The target was ribonuclease P protein component 4 from Archaea.

Target sequence: MGRRHVGKRDAKDIARERIETLFGLAEKEALGGSTARAKRYVTLALRLGERHKVRAGHKRTYCPSCYAFFTPPKNLRVRTHNGRVSMTCLECGHIIRYPVKRPRA

Starting nanobody, numbered sequentially along its chain: QLQLVESGGGLVQAGGSMRLSCAASGSLSNYYVGWHRQAPGKQRELVAAILRSGTSYGDSVKGRFTISRDNTKNTVYLQMNSLKVEDTAVYYCARLDDGDDVRMYWGQGTQVTVSS

The predicted pose of the binder on its target:
């Protein structure tokens, strides 16, 4: 109750801002070579999303298996074969596959 | 609907330099954008990417290639220095949309040929 004063943002808006900050930190740590710190920021962002029932977003910026933040092509191999894209996390070996949208002729 | 058009390719001698451009019909801000290449008989591979706050490179091009973005022109560049014959490939620009419906948009490619 006491927090409710005019102009205060709700808890979901605050969580969304924190999530964006955490993914920004994850990217900075990953680019700086701190894989473990980047992973921790990713998992914190995801936990905030679950706790506050908001989407964390940022899919495909991190590994869905080990939560490493991707800095392609350094820790993420991207190949195209038979009209499909394969994205392989080089931290844990997890593979993400999806179809390639064709460029215009 | 997003259109990407690569340009700037051509013939260059080994040791030379070349700058590729990728012009987009829409925004490239805050998206992962990368340069991929496909040499004859090989799979297309990502060689350089620009993230929200930094850049990342494959080992074979690190120190020689620089990716950059001009958001006012919706254009991403690849500066290629100290070119080698093995850099010969068709170079493609791609934008990864990382929302709920993951999409990758590609251009038509521009040929780079490095002669010895």
């Amino acid at each position: 109750m006491g927090r409710r004063h005019v102009g205060k943002r709700d808890a979901k808006d605050i969580a969304r801002e924190r999530i964006e900050t955490l993914f920004g930190l994850a990217e900075k740590e990953a680019l700086g070579g701190s894989t473990a710190r980047a992973k921790r920021y990713v998992t914190l962002a995801l936990r905030l999303g679950e706790r506050h029932k908001v989407r964390a977003g940022h899919k495909r910026t991190y590994c869905p298996s080990c939560y490493a933040f991707f800095t392609p092509p350094k820790n993420l191999r991207v190949r195209t074969h038979n009209g499909r894209v394969s994205m392989t996390c080089l931290e844990c070996g997890h593979i993400i596959r999806y179809p390639v949208k064709r460029p215009r002729a | 609907q997003l259109q990407l058009v690569e340009s700037g390719g051509g013939l260059v001698q080994a040791g030379g330099s070349m700058r590729l451009s990728c012009a987009a019909s829409g925004s490239l801000s805050n998206y992962y954008v990368g340069w991929h290449r496909q040499a004859p008989g090989k799979q297309r591979e990502l060689v350089a990417a620009i993230l929200r706050s930094g850049t990342s490179y494959g080992d074979s091009v690190k120190g020689r290639f620089t990716i950059s973005r001009d958001n006012t022109k919706n254009t991403v560049y690849l500066q290629m220095n100290s070119l080698k014959v093995e850099d010969t490939a068709v170079y493609y620009c791609a934008r990864l949309d990382d929302g709920d419906d993951v999409r990758m948009y590609w251009g038509q490619g521009t040929q780079v040929t490095v002669s010895s």

All structures and binding effects described here came from computation, not measurement.

## Round 1: positions 32 and 54

Replacing Tyr32 with Thr and Gly54 with Asn was predicted to impair binding severely. In the parent sequence, the best design so far, Tyr32 of CDR1 rested against target Thr61, while Gly54 of CDR2 grazed target Glu27 and Leu31. The variant could not be placed reliably, and neither replacement could be blamed alone. Both were dropped.

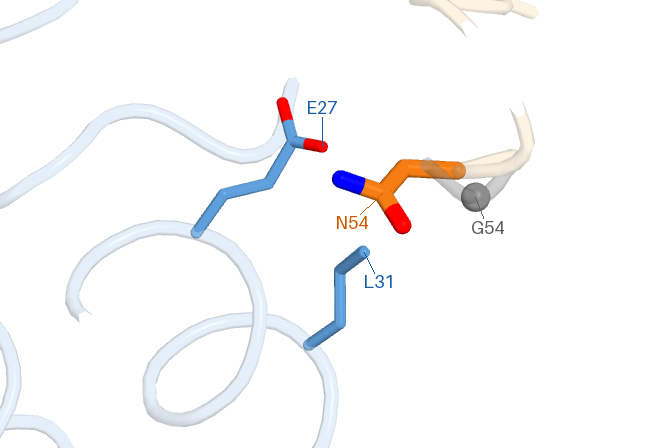
Gly54 to Asn on the parent's pose near target Glu27 and Leu31, with the old residue gray, the new orange and the target's residues blue. Only one of the repeated predictions is pictured each time, with dashes for its possible hydrogen bonds; the description keeps to bonds found in a majority of the models.

## Round 2: position 52

With Arg52 to His, predicted binding held about steady. Both residues hydrogen-bonded to target Glu27 through their backbone, which may explain why the side chain mattered little. The parent sequence kept Arg52.

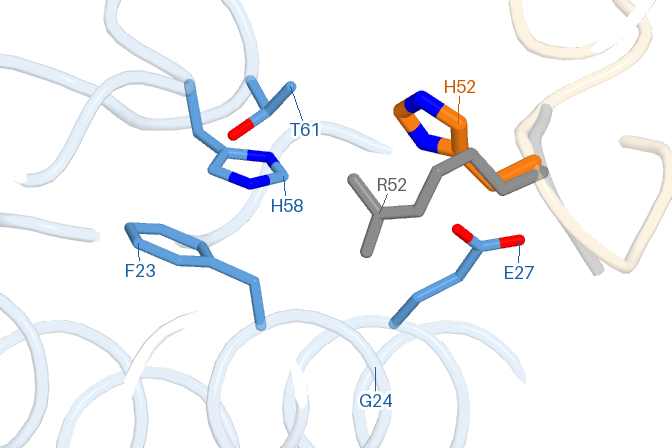
Arg52 to His near target Glu27, His58 and Thr61.

## Round 3: positions 58 and 100

What happened with Gly58 to Asp and Asp100 to Glu was that computed binding went up. Binder position 58 still only brushed target Pro73, and the longer Glu100 in CDR3 preserved the salt bridge to target Arg55, so the contacts did not explain the gain. Both replacements entered the parent sequence.

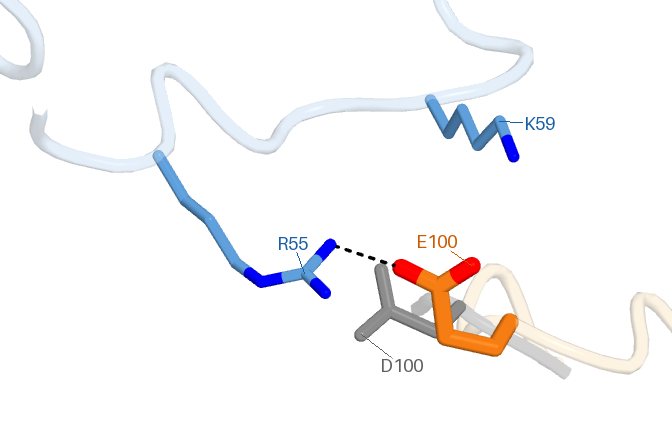
Asp100 to Glu near target Arg55 and Lys59.

## Round 4: positions 53 and 54

Under Ser53 to Gly and Gly54 to Gln, the modelled affinity moved sharply downward. Binder Ser53 had hydrogen-bonded to target Glu27 through both backbone and side chain. Losing its hydroxyl or adding bulk next door may have unseated the loop, but no dependable complex emerged to show how. Neither replacement was kept.

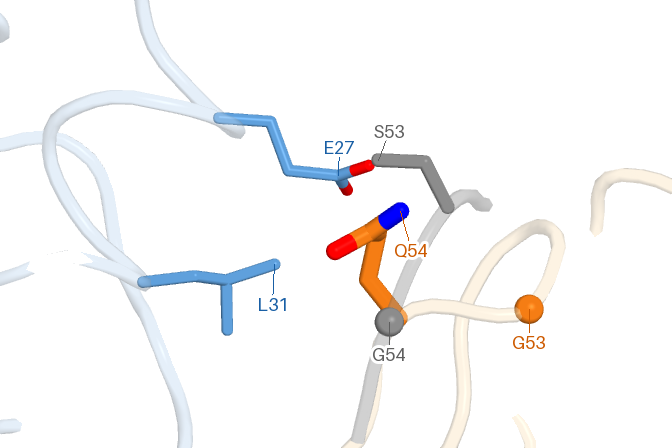
Ser53 to Gly and Gly54 to Gln on the parent's pose, near target Glu27 and Leu31.

## Round 5: positions 51 and 103

Leu51 to Tyr with Arg103 to Glu was expected to impair binding. Tyr51 retained leucine's packing against target Glu27, Leu31, Thr71 and Pro72 and added a hydrogen bond to the Pro72 backbone, while Glu103 formed a salt bridge with target Lys101. However, binder His36 lost its packing and Leu46 its backbone hydrogen bond with target Val78, and binder Ala49 left target Pro72. Those losses may have outweighed the new bonds, and the pair was discarded.

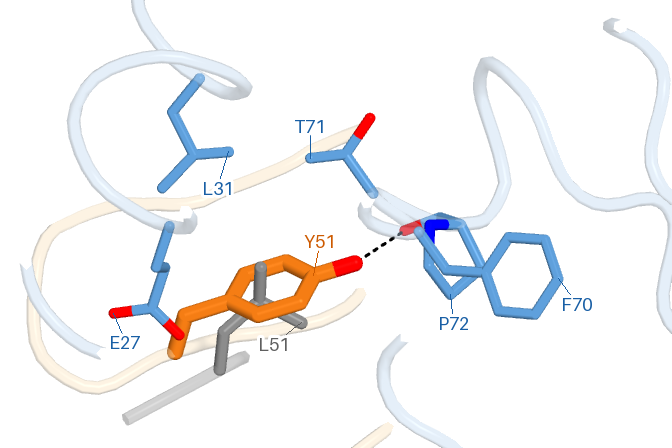
Leu51 to Tyr among target Glu27, Leu31, Thr71 and Pro72.

## Round 6: position 56

With Ser56 to Tyr, predicted binding weakened greatly. The small serine had nestled against target Thr71 and hydrogen-bonded to the backbone of Thr71 and Pro72. Tyrosine also carries a hydroxyl, but on a ring probably too large to fit there. The variant had no reliable binding position, and Ser56 stayed.

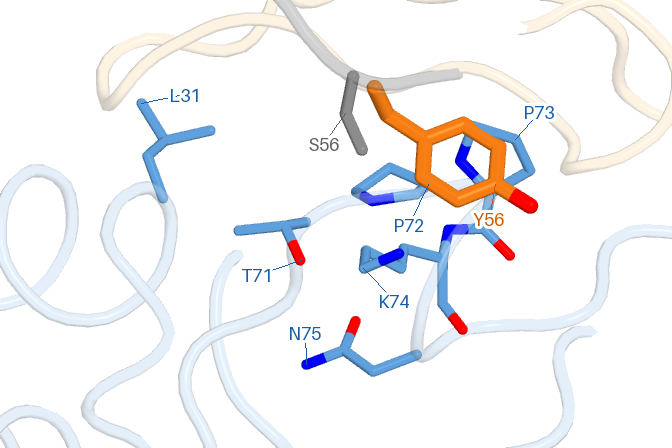
Ser56 to Tyr on the parent's pose, beside target Thr71 through Asn75.

## Round 7: positions 51 and 56

What happened with Leu51 to Ser and Ser56 to Tyr was that computed binding went far down. Shrinking the leucine that had lain against target Glu27, Leu31, Thr71 and Pro72 did not rescue binder Tyr56. The complex was again too uncertain to interpret, and the parent sequence stood.

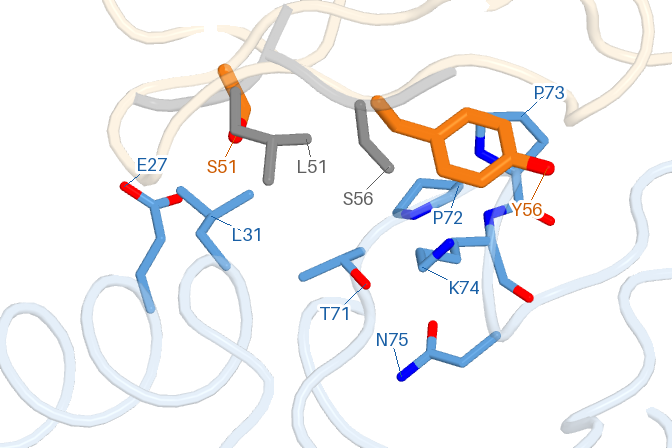
Leu51 to Ser and Ser56 to Tyr on the parent's pose, near target Glu27, Leu31, Thr71 and Pro72.

## Round 8: position 54

Under Gly54 to Ile, the predicted affinity moved downward. Isoleucine pressed against target Glu27, Leu31 and Thr71, where glycine had made little contact, and binder Arg52 gained a salt bridge to target Glu27. Yet the nanobody shifted, losing contacts that included the backbone hydrogen bond between its Arg44 and target Thr80. Local packing seemed to come at the expense of the wider fit, so Gly54 remained.

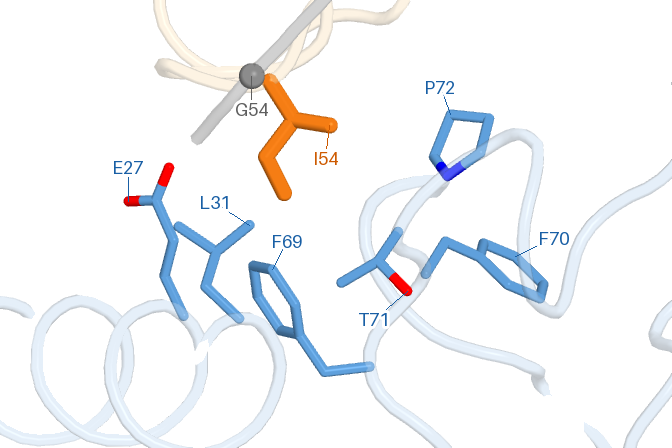
Gly54 to Ile near target Glu27, Leu31 and Thr71, with the parent overlaid on the new pose.

## Round 9: positions 53 and 54

Ser53 to His with Gly54 to Phe was predicted to impair binding. His53 still hydrogen-bonded to target Glu27, though no longer through its backbone, and Phe54 reached target Leu31, Thr71 and Pro72. As with isoleucine, the binder shifted and its His36 left target Val78, suggesting limited room at position 54, although His53 may have contributed. Both were set aside.

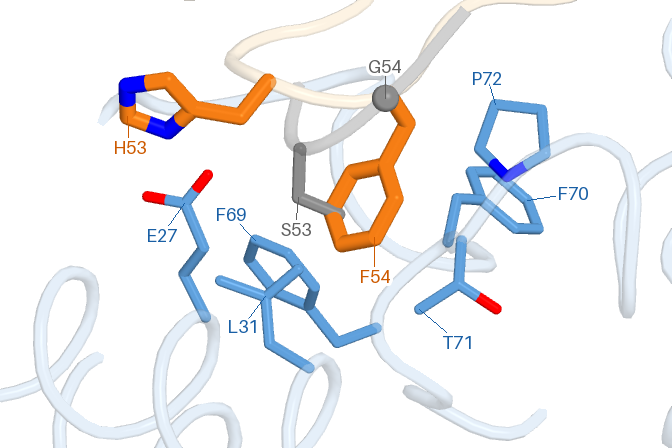
Ser53 to His and Gly54 to Phe near target Glu27, Leu31, Thr71 and Pro72, with the parent overlaid on the new pose.

## Round 10: position 32

With Tyr32 to Val, modelled binding improved. Tyrosine had leaned on target Thr61 and Pro72, whereas valine only skimmed Pro72. A compact hydrophobic side chain may have let the surrounding interface settle, though the contacts alone did not account for the gain. Val32 joined the parent sequence.

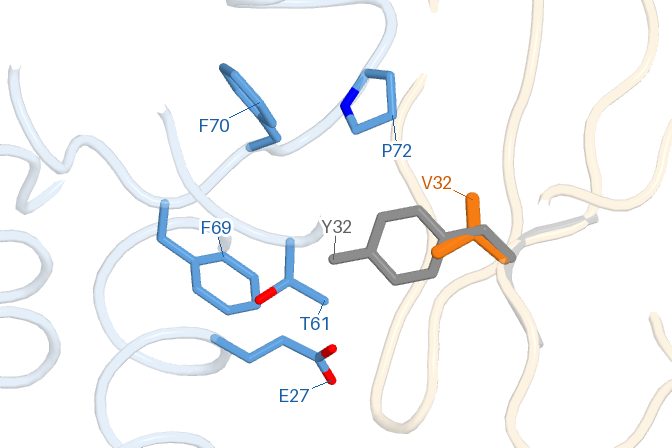
Tyr32 to Val near target Thr61 and Pro72.

## Round 11: position 98

What happened with Asp98 to Tyr was that predicted binding more or less stayed put. The aspartate had scarcely reached target His58 and Arg60, while the ring lay against Arg60 and Thr61. Binder Asp101 also gained a salt bridge to target Lys101, but binder Ala49 left target Pro72. The replacement was not adopted in this round.

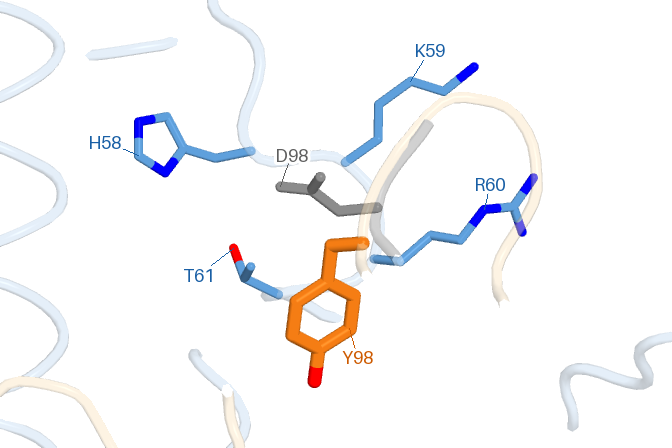
Asp98 to Tyr near target His58, Arg60 and Thr61.

## Round 12: positions 96 and 98

Under Leu96 to Val and Asp98 to Tyr, the computed affinity moved upward. The binder's Tyr98 again lay against target Arg60, whose flat charged group suits an aromatic partner. Its Asp101 again paired with target Lys101, and its Ser56 added a hydrogen bond to the backbone of target Lys74.

Binder Leu96 had lightly touched the target's Met87 and Tyr98, whereas Val96 made no lasting contact. Since Asp98 to Tyr alone had been neutral, valine appeared to help indirectly in this pairing, perhaps by reshaping CDR3. Both were carried forward.

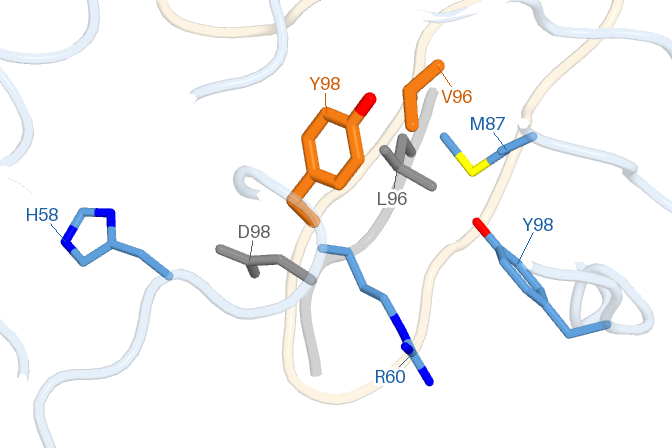
Leu96 to Val and Asp98 to Tyr near the target's His58, Arg60, Met87 and Tyr98.

## Round 13: positions 51 and 53

Leu51 to Lys with Ser53 to Gly was expected to impair binding. Lys51 formed a salt bridge with target Glu27 but gave up leucine's contact with target Thr71, and Gly53 lacked serine's hydrogen bonds to Glu27. Binder Ser56 also lost much of its hold on the target loop. The new charge pair apparently could not compensate, and the parent sequence was retained.

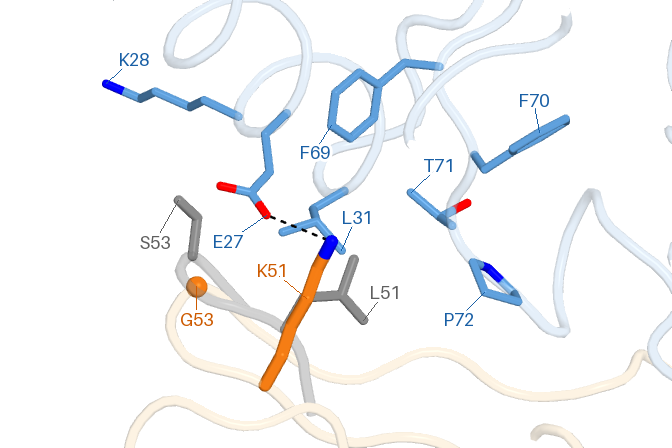
Leu51 to Lys and Ser53 to Gly near target Glu27, Leu31 and Thr71.

## Round 14: positions 56 and 101

With Ser56 to Met and Asp101 to Tyr, predicted binding weakened drastically. The nanobody sat differently: Met56 met target Leu31 instead of hydrogen-bonding to the target loop, and Tyr101 traded the salt bridge with target Lys101 for packing against target Val85, Tyr98 and Val100. Either lost polar anchor could have been responsible, and neither replacement was kept.

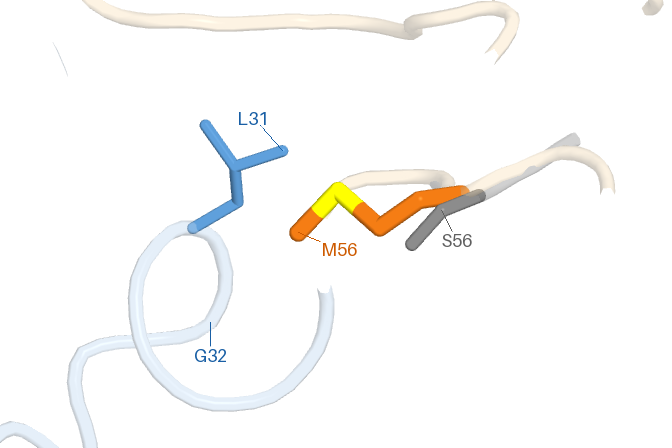
Ser56 to Met near target Leu31 and Gly32, with the parent overlaid on the new pose.

## Round 15: position 103

What happened with Arg103 to Trp was that modelled binding stayed roughly put. Tryptophan kept the contact with target Lys101 but lost arginine's packing against target Arg104 and its hydrogen bond to the backbone of target Arg102. Removing a positive charge near Arg104, and regaining a salt bridge from binder Glu100 to target Arg55, may have balanced this. The parent sequence kept Arg103.

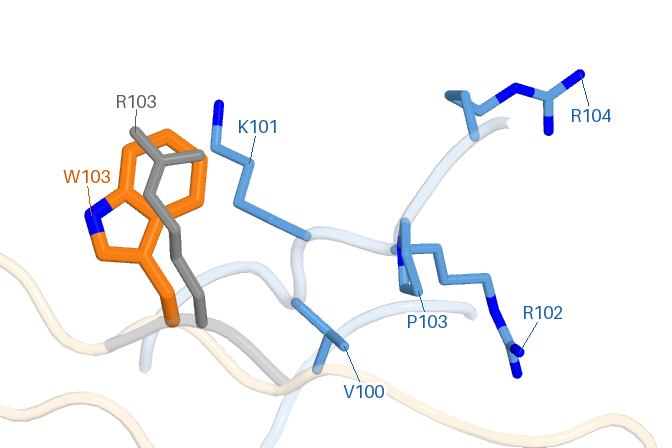
Arg103 to Trp beside target Val100 through Arg104.

## Round 16: positions 56 and 98

Under Ser56 to Tyr and Tyr98 to Glu, the predicted affinity moved steeply downward, leaving no trustworthy complex. The pair removed the serine that gripped the target loop and the ring that met target Arg60. Ser56 to Tyr had been very damaging alone, so little could be concluded about Glu98. Both were rejected.

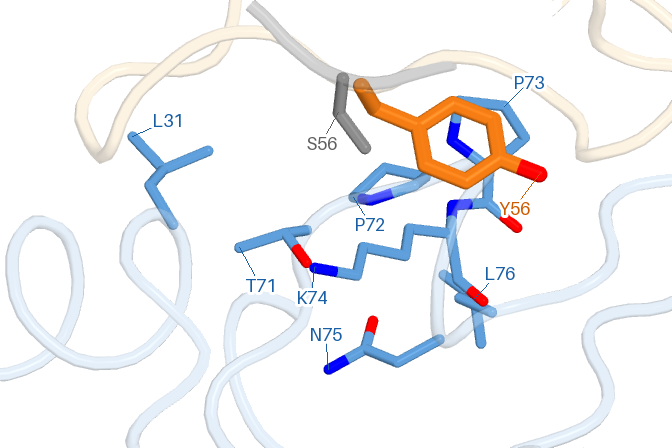
Ser56 to Tyr on the parent's pose, beside target Thr71 through Leu76.

## What the predictions favor

The best design, from round 12, was predicted to bind far better than the start. It carried Tyr32 to Val, Gly58 to Asp, Leu96 to Val, Asp98 to Tyr and Asp100 to Glu.

Final sequence: QLQLVESGGGLVQAGGSMRLSCAASGSLSNYVVGWHRQAPGKQRELVAAILRSGTSYDDSVKGRFTISRDNTKNTVYLQMNSLKVEDTAVYYCARVDYGEDVRMYWGQGTQVTVSS

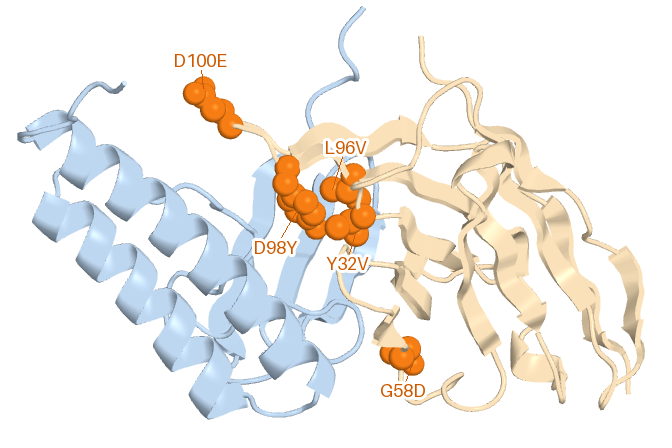
The final complex, with the target pale blue, the binder pale orange and side chains that differ from the start as orange spheres.

In CDR2, the predictions favored a close fit: hydrophobic Leu51 against target Glu27 and Thr71, a small hydrogen-bonding Ser53 at target Glu27, glycine at 54, and Ser56 bonded to the backbone of target Thr71, Pro72 and Lys74. The binder's framework residues Arg44 and Leu46 paired backbone to backbone with target Thr80 and Val78, while its Glu45 formed a salt bridge with target Arg79.

In CDR3, they favored aromatic Tyr98 against target Arg60 when accompanied by Val96, acidic Asp101 opposite target Lys101, and hydrophobic Val102 and Met104 against target Tyr98 and Val100. Valine was preferred to tyrosine at binder position 32, and Asp58 and Glu100 were favored as a pair. The predictions argued against bulk at binder positions 54 and 56, and against local contacts gained at the cost of the existing backbone hydrogen bonds.